# Side-chain substitutions in a nanobody designed against a MarR-family regulator

The target is a MarR-family DNA-binding transcriptional regulator from Methylobacillus: MLPEPTADHIDQLVKDWETTKPGHDFSGMELATRLWRTATLLLKQSMEIISNAGLNQGEFDVLATLYRNGGSLSPTELYQRLLITSGAMTNRLDTLSQKGLVQRTPHPEDKRSLEVHITTEGRLLFDPIFEIYLEQLKSSLAIIPAEQRQALNQGMRQLLLSLESKPS

The starting binder is a 120-residue nanobody: QVQLQESGGGLVQPGGSLRLSCAASGFTFSKNFMNWVRQAPEKGLEWVSAIFPGPDKGYYKDSVKGRFTVSRDNAKNTLYLQMNSLKPEDAAQYYCAKYDVTETTRKLYRGQGTQVTVSS

In silico complex, binder last:
């Protein structure tokens, strides 16, 4: 059995840049590029799992958001929590409604507004996919010892808080 | 035409075991994500277990982990659920289920179900 590699593609990318522009600090590029590549591969893995249910990521996120918030929300609450435009939310809700996974009904406290509900079929579809999704993430991340995963998550939280606080 | 037929239900004492079977036809069984769902009286359908194609890995809701084992025989187009250490709360009509990932108006296929009863 061949020994496991100790370097990845990003190590070579940084080495090439150090040769091309000696004296520059590439440590930020190294970290950011490794982060982007890692996130892309993990996202690809989750999309494969979700596609077995006939859903895309955006549709899955709507179901997840409804499920963890008592099973219903307004369209406004949904697009605000998901950080998407109202137009993108309308498209997702139309598709999910056609599939019978959500239902829109008049809001109980304001009959001029709508409330979006995850249906029984939506819950039955979501539960197995979510369980598979969680187990696949756990398996993929198991190569990193638990203490290192905790430190990585803490660093990522700090960065995300900084980036999300800045207007673009 | 998708057809699913469950069998193997019955009456057991708490702590007992049952093995459910589901005969499947009308689709490529080995390529499909297969599920067990159940319905207790006065409750909605709830997901119990699923088996993912490829490595045929089983997944479970928390309350049945360690007691139930899902498996399948792709040569016989048959899905199984081994239920051990049965509890009164496991009593329900059990259905084998498949999602139609290709149709916009139909989402879940299931059979007629098989009844599991756990007497106290």
């Amino acid at each position: 059995m061949l020994p496991e590699p100790t370097a990845d593609h990003i190590d070579q990318l940084v080495k090439d840049w150090e040769t091309t522009k000696p004296g520059h600090d590439f440590s930020g590029m190294e970290l950011a590029t490794r982060l982007w590549r890692t996130a892309t591969l993990l996202l690809k893995q989750s999309m494969e799992i979700i596609s077995n249910a006939g859903l895309n990521q955006g549709e899955f996120d709507v179901l997840a958001t409804l499920y963890r918030n008592g099973g219903s929300l307004s369209p406004t609450e949904l697009y605000q929590r998901l950080l998407i435009t109202s137009g993108a939310m309308t498209n997702r809700l139309d598709t999910l409604s056609q599939k019978g996974l959500v239902q829109r009904t008049p809001h109980p406290e304001d009959k001029r507004s709508l409330e979006v509900h995850i249906t029984t079929e939506g819950r039955l579809l979501f539960d197995p996919i979510f369980e598979i999704y969680l187990e696949q993430l756990k398996s993929s991340l198991a190569i990193i010892p638990a203490e290192q995963r905790q430190a990585l998550n803490q660093g990522m939280r700090q960065l995300l808080l900084s980036l999300e606080s800045k207007p673009s | 035409q998708v057809q699913l037929q469950e069998s193997g239900g019955g009456l057991v004492q708490p702590g007992g075991s049952l093995r459910l079977s589901c005969a499947a036809s009308g689709f490529t069984f080995s390529k499909n994500f297969m599920n067990w769902v159940r319905q207790a009286p006065e409750k909605g359908l709830e997901w119990v277990s699923a088996i993912f194609p490829g490595p045929d890995k089983g997944y479970y809701k928390d309350s049945v982990k360690g007691r139930f084992t899902v498996s399948r025989d792709n040569a016989k187009n048959t899905l199984y659920l081994q239920m051990n250490s049965l509890k009164p709360e496991d009593a329900a009509q059990y259905y084998c289920a498949k999602y139609d990932v290709t149709e916009t108006t139909r989402k879940l296929y299931r059979g007629q179900g098989t009844q599991v009863t756990v007497s106290s």

The site is largely helical. Target Leu124, Leu125, Pro128 and Ile132 form a nonpolar strip, bordered by the acidic Glu121, Asp127, Glu131 and Glu135. The nanobody covers it with both its framework and its complementarity-determining regions (CDRs). Residues are numbered sequentially along each chain, without an antibody numbering scheme.

Every structure and binding outcome here comes from computation rather than experiment. Each mutant is compared with its parent, the best design up to that point.

## 1. Phe33 to Leu and Lys107 to Arg

Placed in the parent, Phe33 to Leu and Lys107 to Arg shift predicted binding unfavorably. In the parent, CDR1 Phe33 rests on target Pro128 and Ile129, while CDR3 Lys107 only grazes target Glu121. The mutant cannot be positioned reliably, so contacts do not explain the decline.

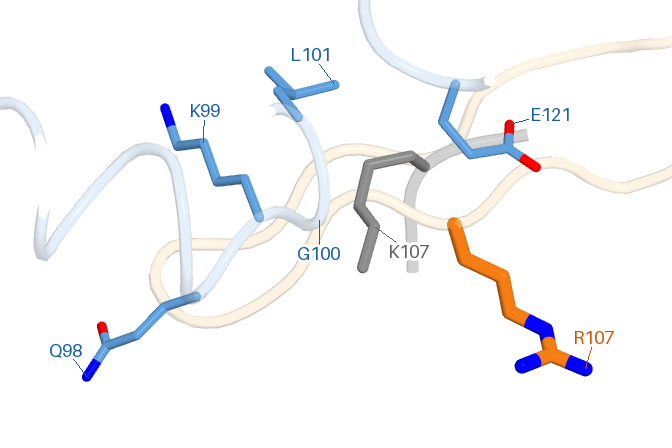
Lys107 to Arg near target Gln98, Lys99 and Glu121, with the old side chain gray, the new one orange and target residues blue. Dashes in these pictures mark polar contacts in a single prediction; the discussion ignores those that don't recur across predictions.

## 2. Phe33 to Asn and Tyr59 to Phe

The mutant combining Phe33 to Asn with Tyr59 to Phe is predicted to be strongly affinity-lowering. It makes a nonpolar contact residue polar and removes the hydroxyl from CDR2 Tyr59, which lies against target Glu131, Ile132 and Glu135. Either change could be costly, but no dependable pose is available.

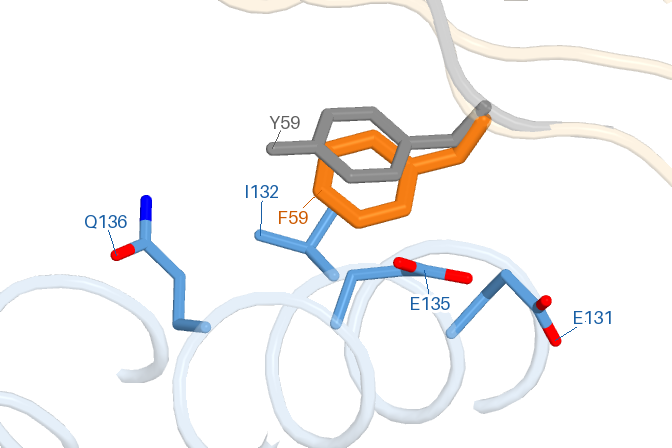
Tyr59 to Phe, overlaid on the parent's pose, with target Glu131, Ile132 and Glu135.

## 3. Phe33 to Leu and Tyr99 to Phe

With Phe33 to Leu and Tyr99 to Phe, the modelled binder appears to bind less tightly. The parent's CDR3 Tyr99 packs against target Leu124 and Leu125 and hydrogen-bonds to their backbone. Phenylalanine lacks the hydroxyl, but the mutant's placement is too uncertain to establish a cause.

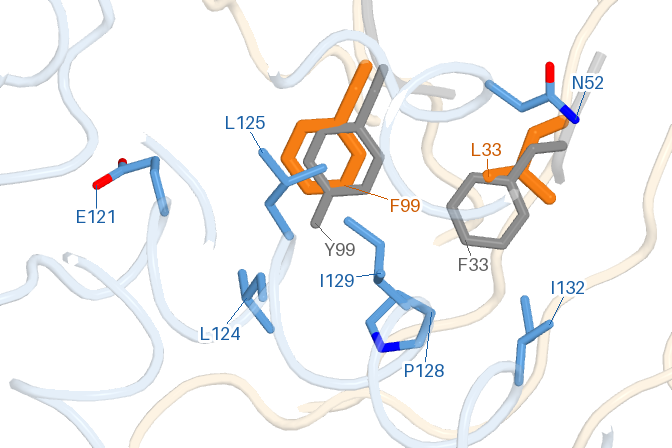
Tyr99 to Phe and Phe33 to Leu, with target Leu124, Leu125, Pro128 and Ile129.

## 4. Phe52 to Thr and Val101 to Gln

The mutant carrying Phe52 to Thr and Val101 to Gln is predicted to engage the target about as strongly as the parent. In CDR2, Thr52 gives up packing on target Asn52 and scarcely reaches Ile132. In CDR3, Gln101 exchanges contact with target Ala53 for a hydrogen bond to the backbone of target Asn52. These losses and gains may offset each other.

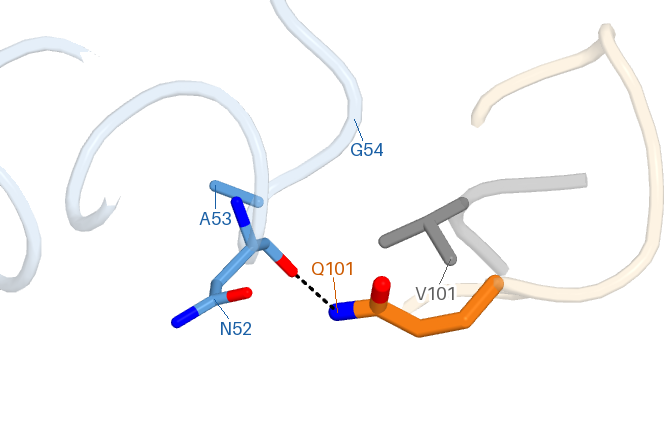
Val101 to Gln, with target Asn52, Ala53 and Gly54.

## 5. Tyr99 to Arg

Following Tyr99 to Arg, the target is expected to be bound about as well as by the parent. Arginine loses the backbone hydrogen bonds to target Leu124 and Leu125, still leans on Leu125, and forms a salt bridge with target Glu121. The charge pair plausibly compensates.

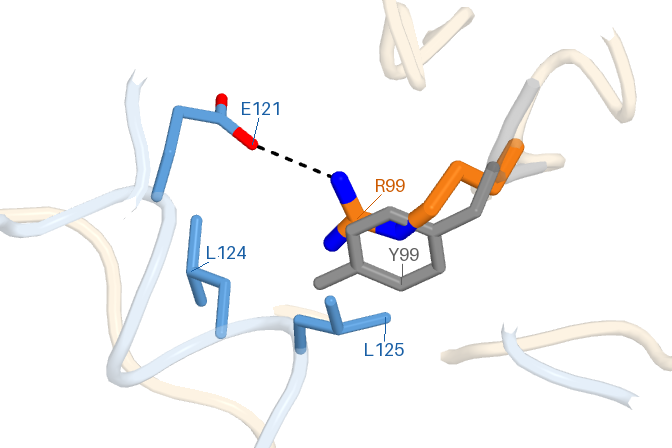
Tyr99 to Arg, with target Glu121, Leu124 and Leu125.

## 6. Phe52 to Tyr

For Phe52 to Tyr, the computed binding verdict is essentially steady. The ring keeps its contact with target Ile132 and loses that with target Asn52, suggesting that the latter contributes little. The starting design remains the parent.

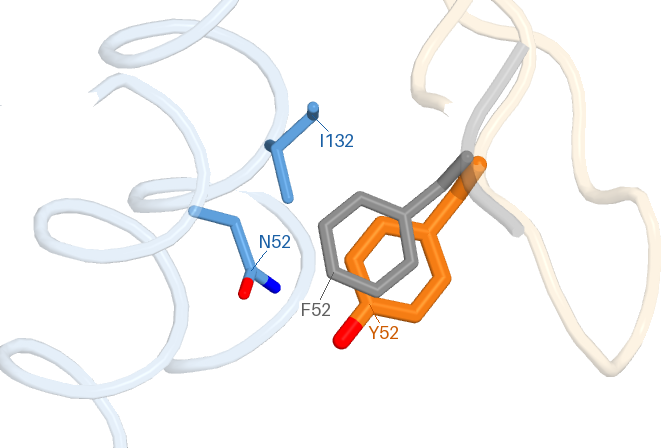
Phe52 to Tyr, with target Asn52 and Ile132.

## 7. Asn35 to Gln and Phe52 to Val

Together, Asn35 to Gln and Phe52 to Val shift predicted binding favorably. Val52 holds target Ile132 with less bulk, and the longer CDR1 Gln35 brushes target Leu124 as well as Pro128. Elsewhere, binder Lys65 gains a salt bridge with target Glu135, binder Tyr99 moves a hydrogen bond from the target backbone at Leu124 to Glu121, and binder Tyr59 leaves target Glu131.

The nanobody may therefore sit slightly differently, although neither substitution can be credited alone. This mutant becomes the parent.

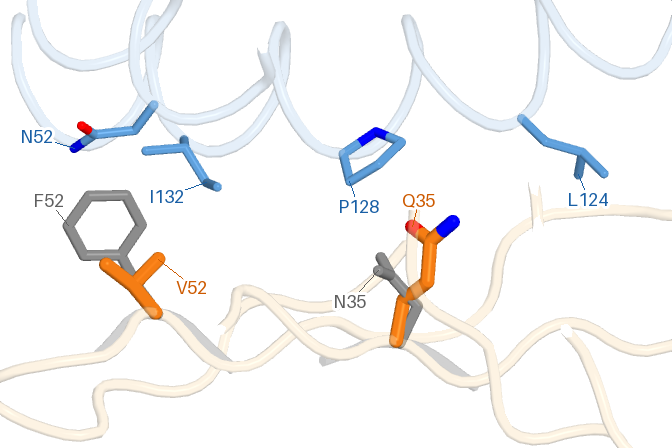
Phe52 to Val and Asn35 to Gln, with target Asn52, Leu124, Pro128 and Ile132.

## 8. Val52 to Ile

Val52 to Ile is predicted to be roughly affinity-preserving. Both branched side chains meet target Ile132, and binder Tyr59 regains contact with target Glu131. The extra carbon seems to offer little, and valine stays.

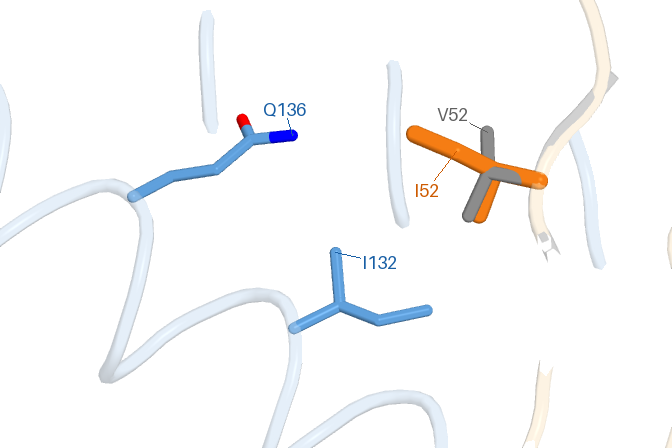
Val52 to Ile, with target Ile132 and Gln136.

## 9. Tyr59 to Ile and Arg106 to Ser

With Tyr59 to Ile and Arg106 to Ser, the modelled binder appears to hold the target less tightly. Ile59 contacts target Pro128, Glu131 and Ile132 but no longer Glu135, which also loses its salt bridge to binder Lys65. CDR3 Ser106 gives up target Gly54 and Leu125 while making a backbone-to-backbone hydrogen bond with target Lys99. The losses around Glu135 may be responsible, but the two substitutions are not separated.

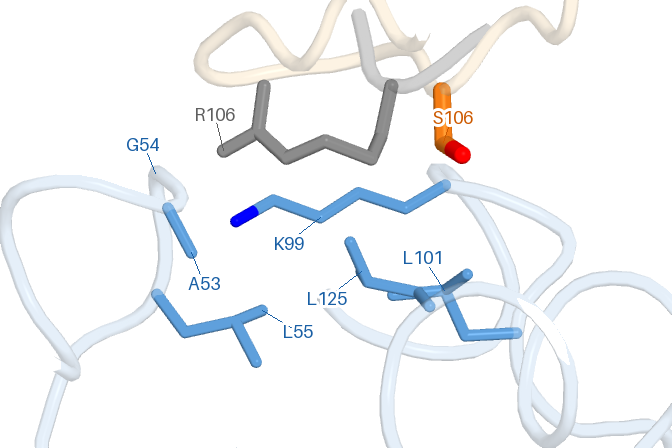
Arg106 to Ser, with target Gly54, Lys99, Leu101 and Leu125.

## 10. Val52 to Arg and Tyr99 to Met

The mutant carrying Val52 to Arg and Tyr99 to Met is predicted to engage the target less strongly than the parent. Arg52 hardly contacts target Ile132, and Met99 stays against target Leu124 and Leu125 without tyrosine's hydrogen bonds. Target Glu135 now pairs with binder Lys57 instead of Lys65. Any of these changes could contribute.

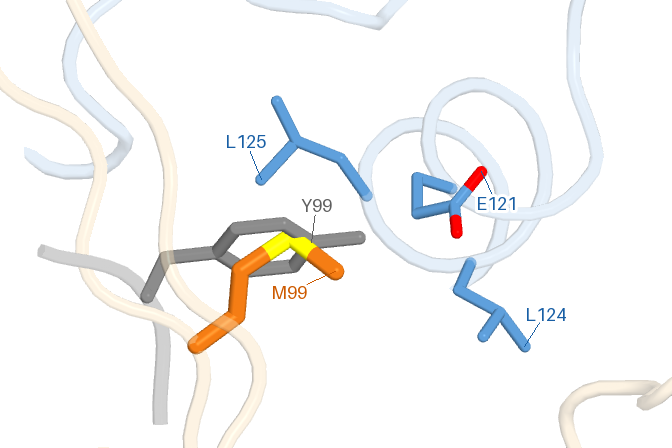
Tyr99 to Met, with target Glu121, Leu124 and Leu125.

## 11. Arg106 to Ala

Following Arg106 to Ala, the target is expected to be bound better than by the parent. Arginine hydrogen-bonds to the backbone of target Gly54 and packs widely, but puts its positive charge beside target Lys99. Alanine retains only the packing on target Lys99 and Leu101, while the backbone of binder Thr102 gains a hydrogen bond to that lysine. Binder Tyr59 also returns to target Glu131.

Relief of charge repulsion probably helps outweigh the lost contacts. This mutant becomes the parent.

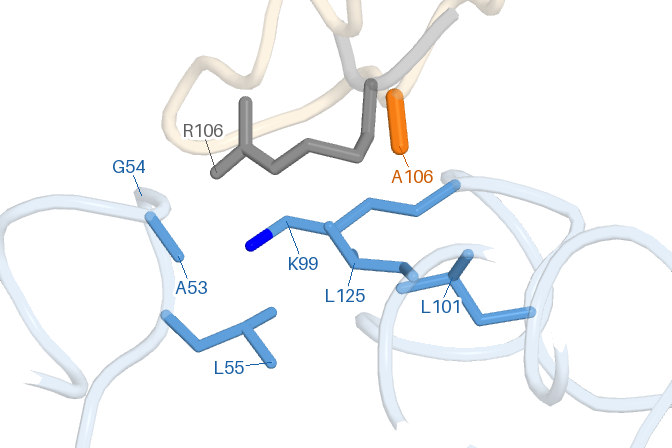
Arg106 to Ala, with target Gly54, Lys99, Leu101 and Leu125.

## 12. Phe33 to Arg and Ala106 to Asp

The combination of Phe33 to Arg and Ala106 to Asp is computed to be strongly affinity-lowering. Arg33 makes only glancing contacts where phenylalanine rests on target Pro128 and Ile132. Asp106, despite its complementary charge, forms no salt bridge with target Lys99 and stops packing against it, and binder Thr102 loses its hydrogen bond. Both new charges may be poorly accommodated beside nonpolar surface.

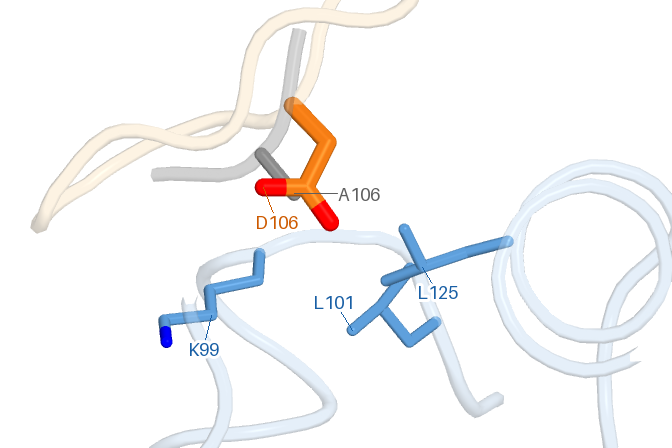
Ala106 to Asp, with target Lys99, Leu101 and Leu125.

## 13. Phe33 to Leu and Tyr99 to Phe

Placed in the current parent, Phe33 to Leu and Tyr99 to Phe shift predicted binding favorably. Leu33 merely skims target Ile132. Phe99 replaces a hydrogen bond to the backbone of target Glu121 with packing on that residue, and keeps target Leu124 and Leu125.

The same pair is unfavorable in mutant 3, so its effect depends on the background at binder positions 35, 52 and 106. Tyr99 in this parent already lacks its hydrogen bonds to the leucines, which may make its hydroxyl easier to spare, but the contacts do not fully explain the gain. Both substitutions are carried forward.

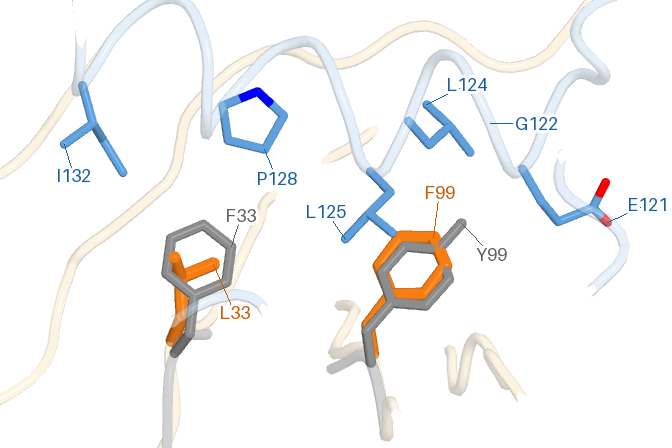
Tyr99 to Phe and Phe33 to Leu, with target Glu121, Leu124, Leu125, Pro128 and Ile132.

## 14. Tyr59 to Arg and Thr102 to Glu

For Tyr59 to Arg with Thr102 to Glu, the computed binding verdict is much worse. Arg59 keeps tyrosine's packing partners but forms no salt bridge with the target glutamates, and binder Lys65 loses target Glu135. Glu102 forfeits the backbone hydrogen bond to target Lys99. Nominally complementary charges thus seem to disturb existing interactions without replacing them.

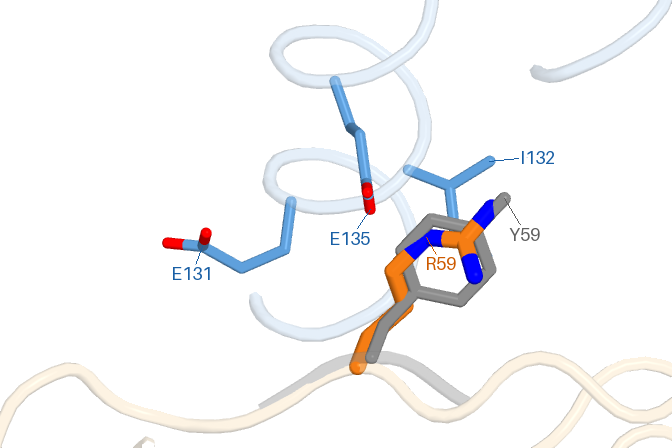
Tyr59 to Arg, with target Glu131, Ile132 and Glu135.

## 15. Val52 to Pro and Pro55 to Val

With Val52 to Pro and Pro55 to Val, the modelled binder appears to bind about as tightly. Pro52 still meets target Ile132, and CDR2 position 55 has no persistent target contact in either form. Binder Gln35 gains a hydrogen bond to the backbone of target Leu124, without evident benefit.

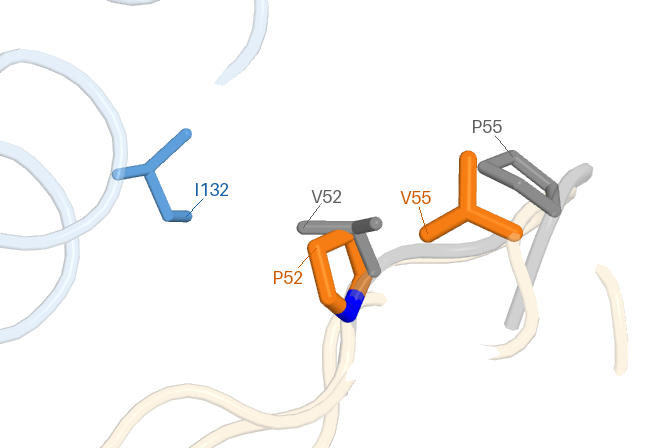
Val52 to Pro and Pro55 to Val, with target Ile132.

## 16. Val52 to Pro and Thr105 to Asp

The mutant carrying Val52 to Pro and Thr105 to Asp is predicted to engage the target about as strongly as the parent. Pro52 here has no lasting target contact, and CDR3 Asp105 only brushes target Gln98 and Lys99. Both positions seem tolerant, and the parent is retained.

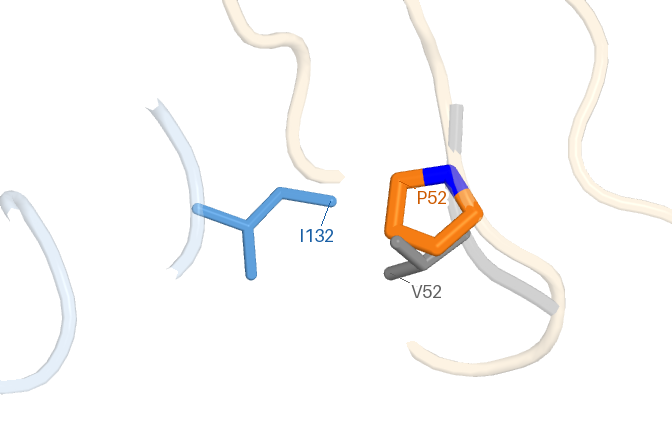
Val52 to Pro, with target Ile132.

## 17. Tyr59 to Pro

Following Tyr59 to Pro, the target is expected to be bound less well than by the parent. Proline contacts target Pro128, Glu131 and Ile132 but falls short of Glu135, and binder Lys65 loses its salt bridges to both glutamates. A new hydrogen bond from binder Gln35 to the backbone of target Leu124 does not compensate. This single substitution suggests that Tyr59 both covers the helix and supports the neighboring charge pairs.

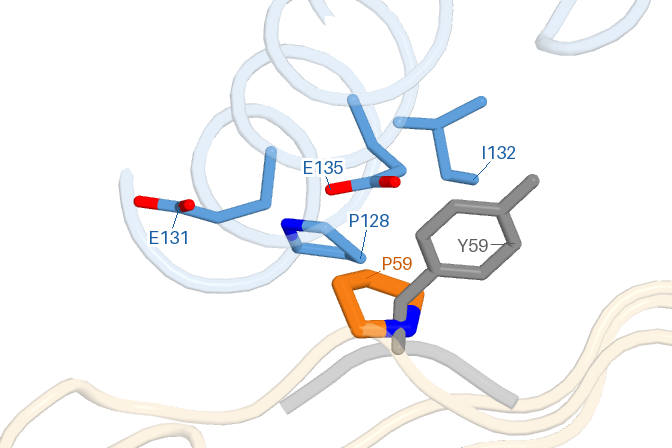
Tyr59 to Pro, with target Pro128, Glu131, Ile132 and Glu135.

## What the predictions favor

Mutant 13 is the best design overall, with far better predicted binding than the start. It carries Phe33 to Leu, Asn35 to Gln, Phe52 to Val, Tyr99 to Phe and Arg106 to Ala.

Its sequence is: QVQLQESGGGLVQPGGSLRLSCAASGFTFSKNLMQWVRQAPEKGLEWVSAIVPGPDKGYYKDSVKGRFTVSRDNAKNTLYLQMNSLKPEDAAQYYCAKFDVTETTAKLYRGQGTQVTVSS

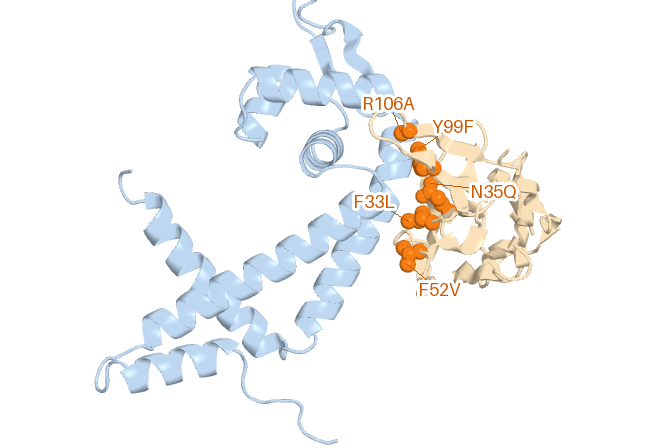
The final complex, with the target pale blue, the binder pale orange and side chains that differ from the start as orange spheres.

The predictions favor nonpolar cover for the target's helical strip. Binder Phe99 lies across target Leu124 and Leu125, with binder Val101 also on Leu125. Framework Val37 and Leu45 meet target Leu124, and framework Trp47 covers target Pro128, although these positions are never varied. A compact valine suffices at binder position 52, opposite target Ile132. Position 33 is best kept hydrophobic, since the double mutants placing asparagine or arginine there fare far worse.

At the acidic edge, the models favor binder Tyr59 alongside Lys65, which pairs with target Glu131 and Glu135. Every mutant that replaces this tyrosine or loses the bridge from Lys65 to Glu135 has poorer predicted binding. Near target Lys99, they favor a small, neutral alanine at binder position 106 and an intact backbone hydrogen bond from binder Thr102. They disfavor arginine at position 106, yet none of the double mutants placing an acidic residue near that lysine improves predicted binding.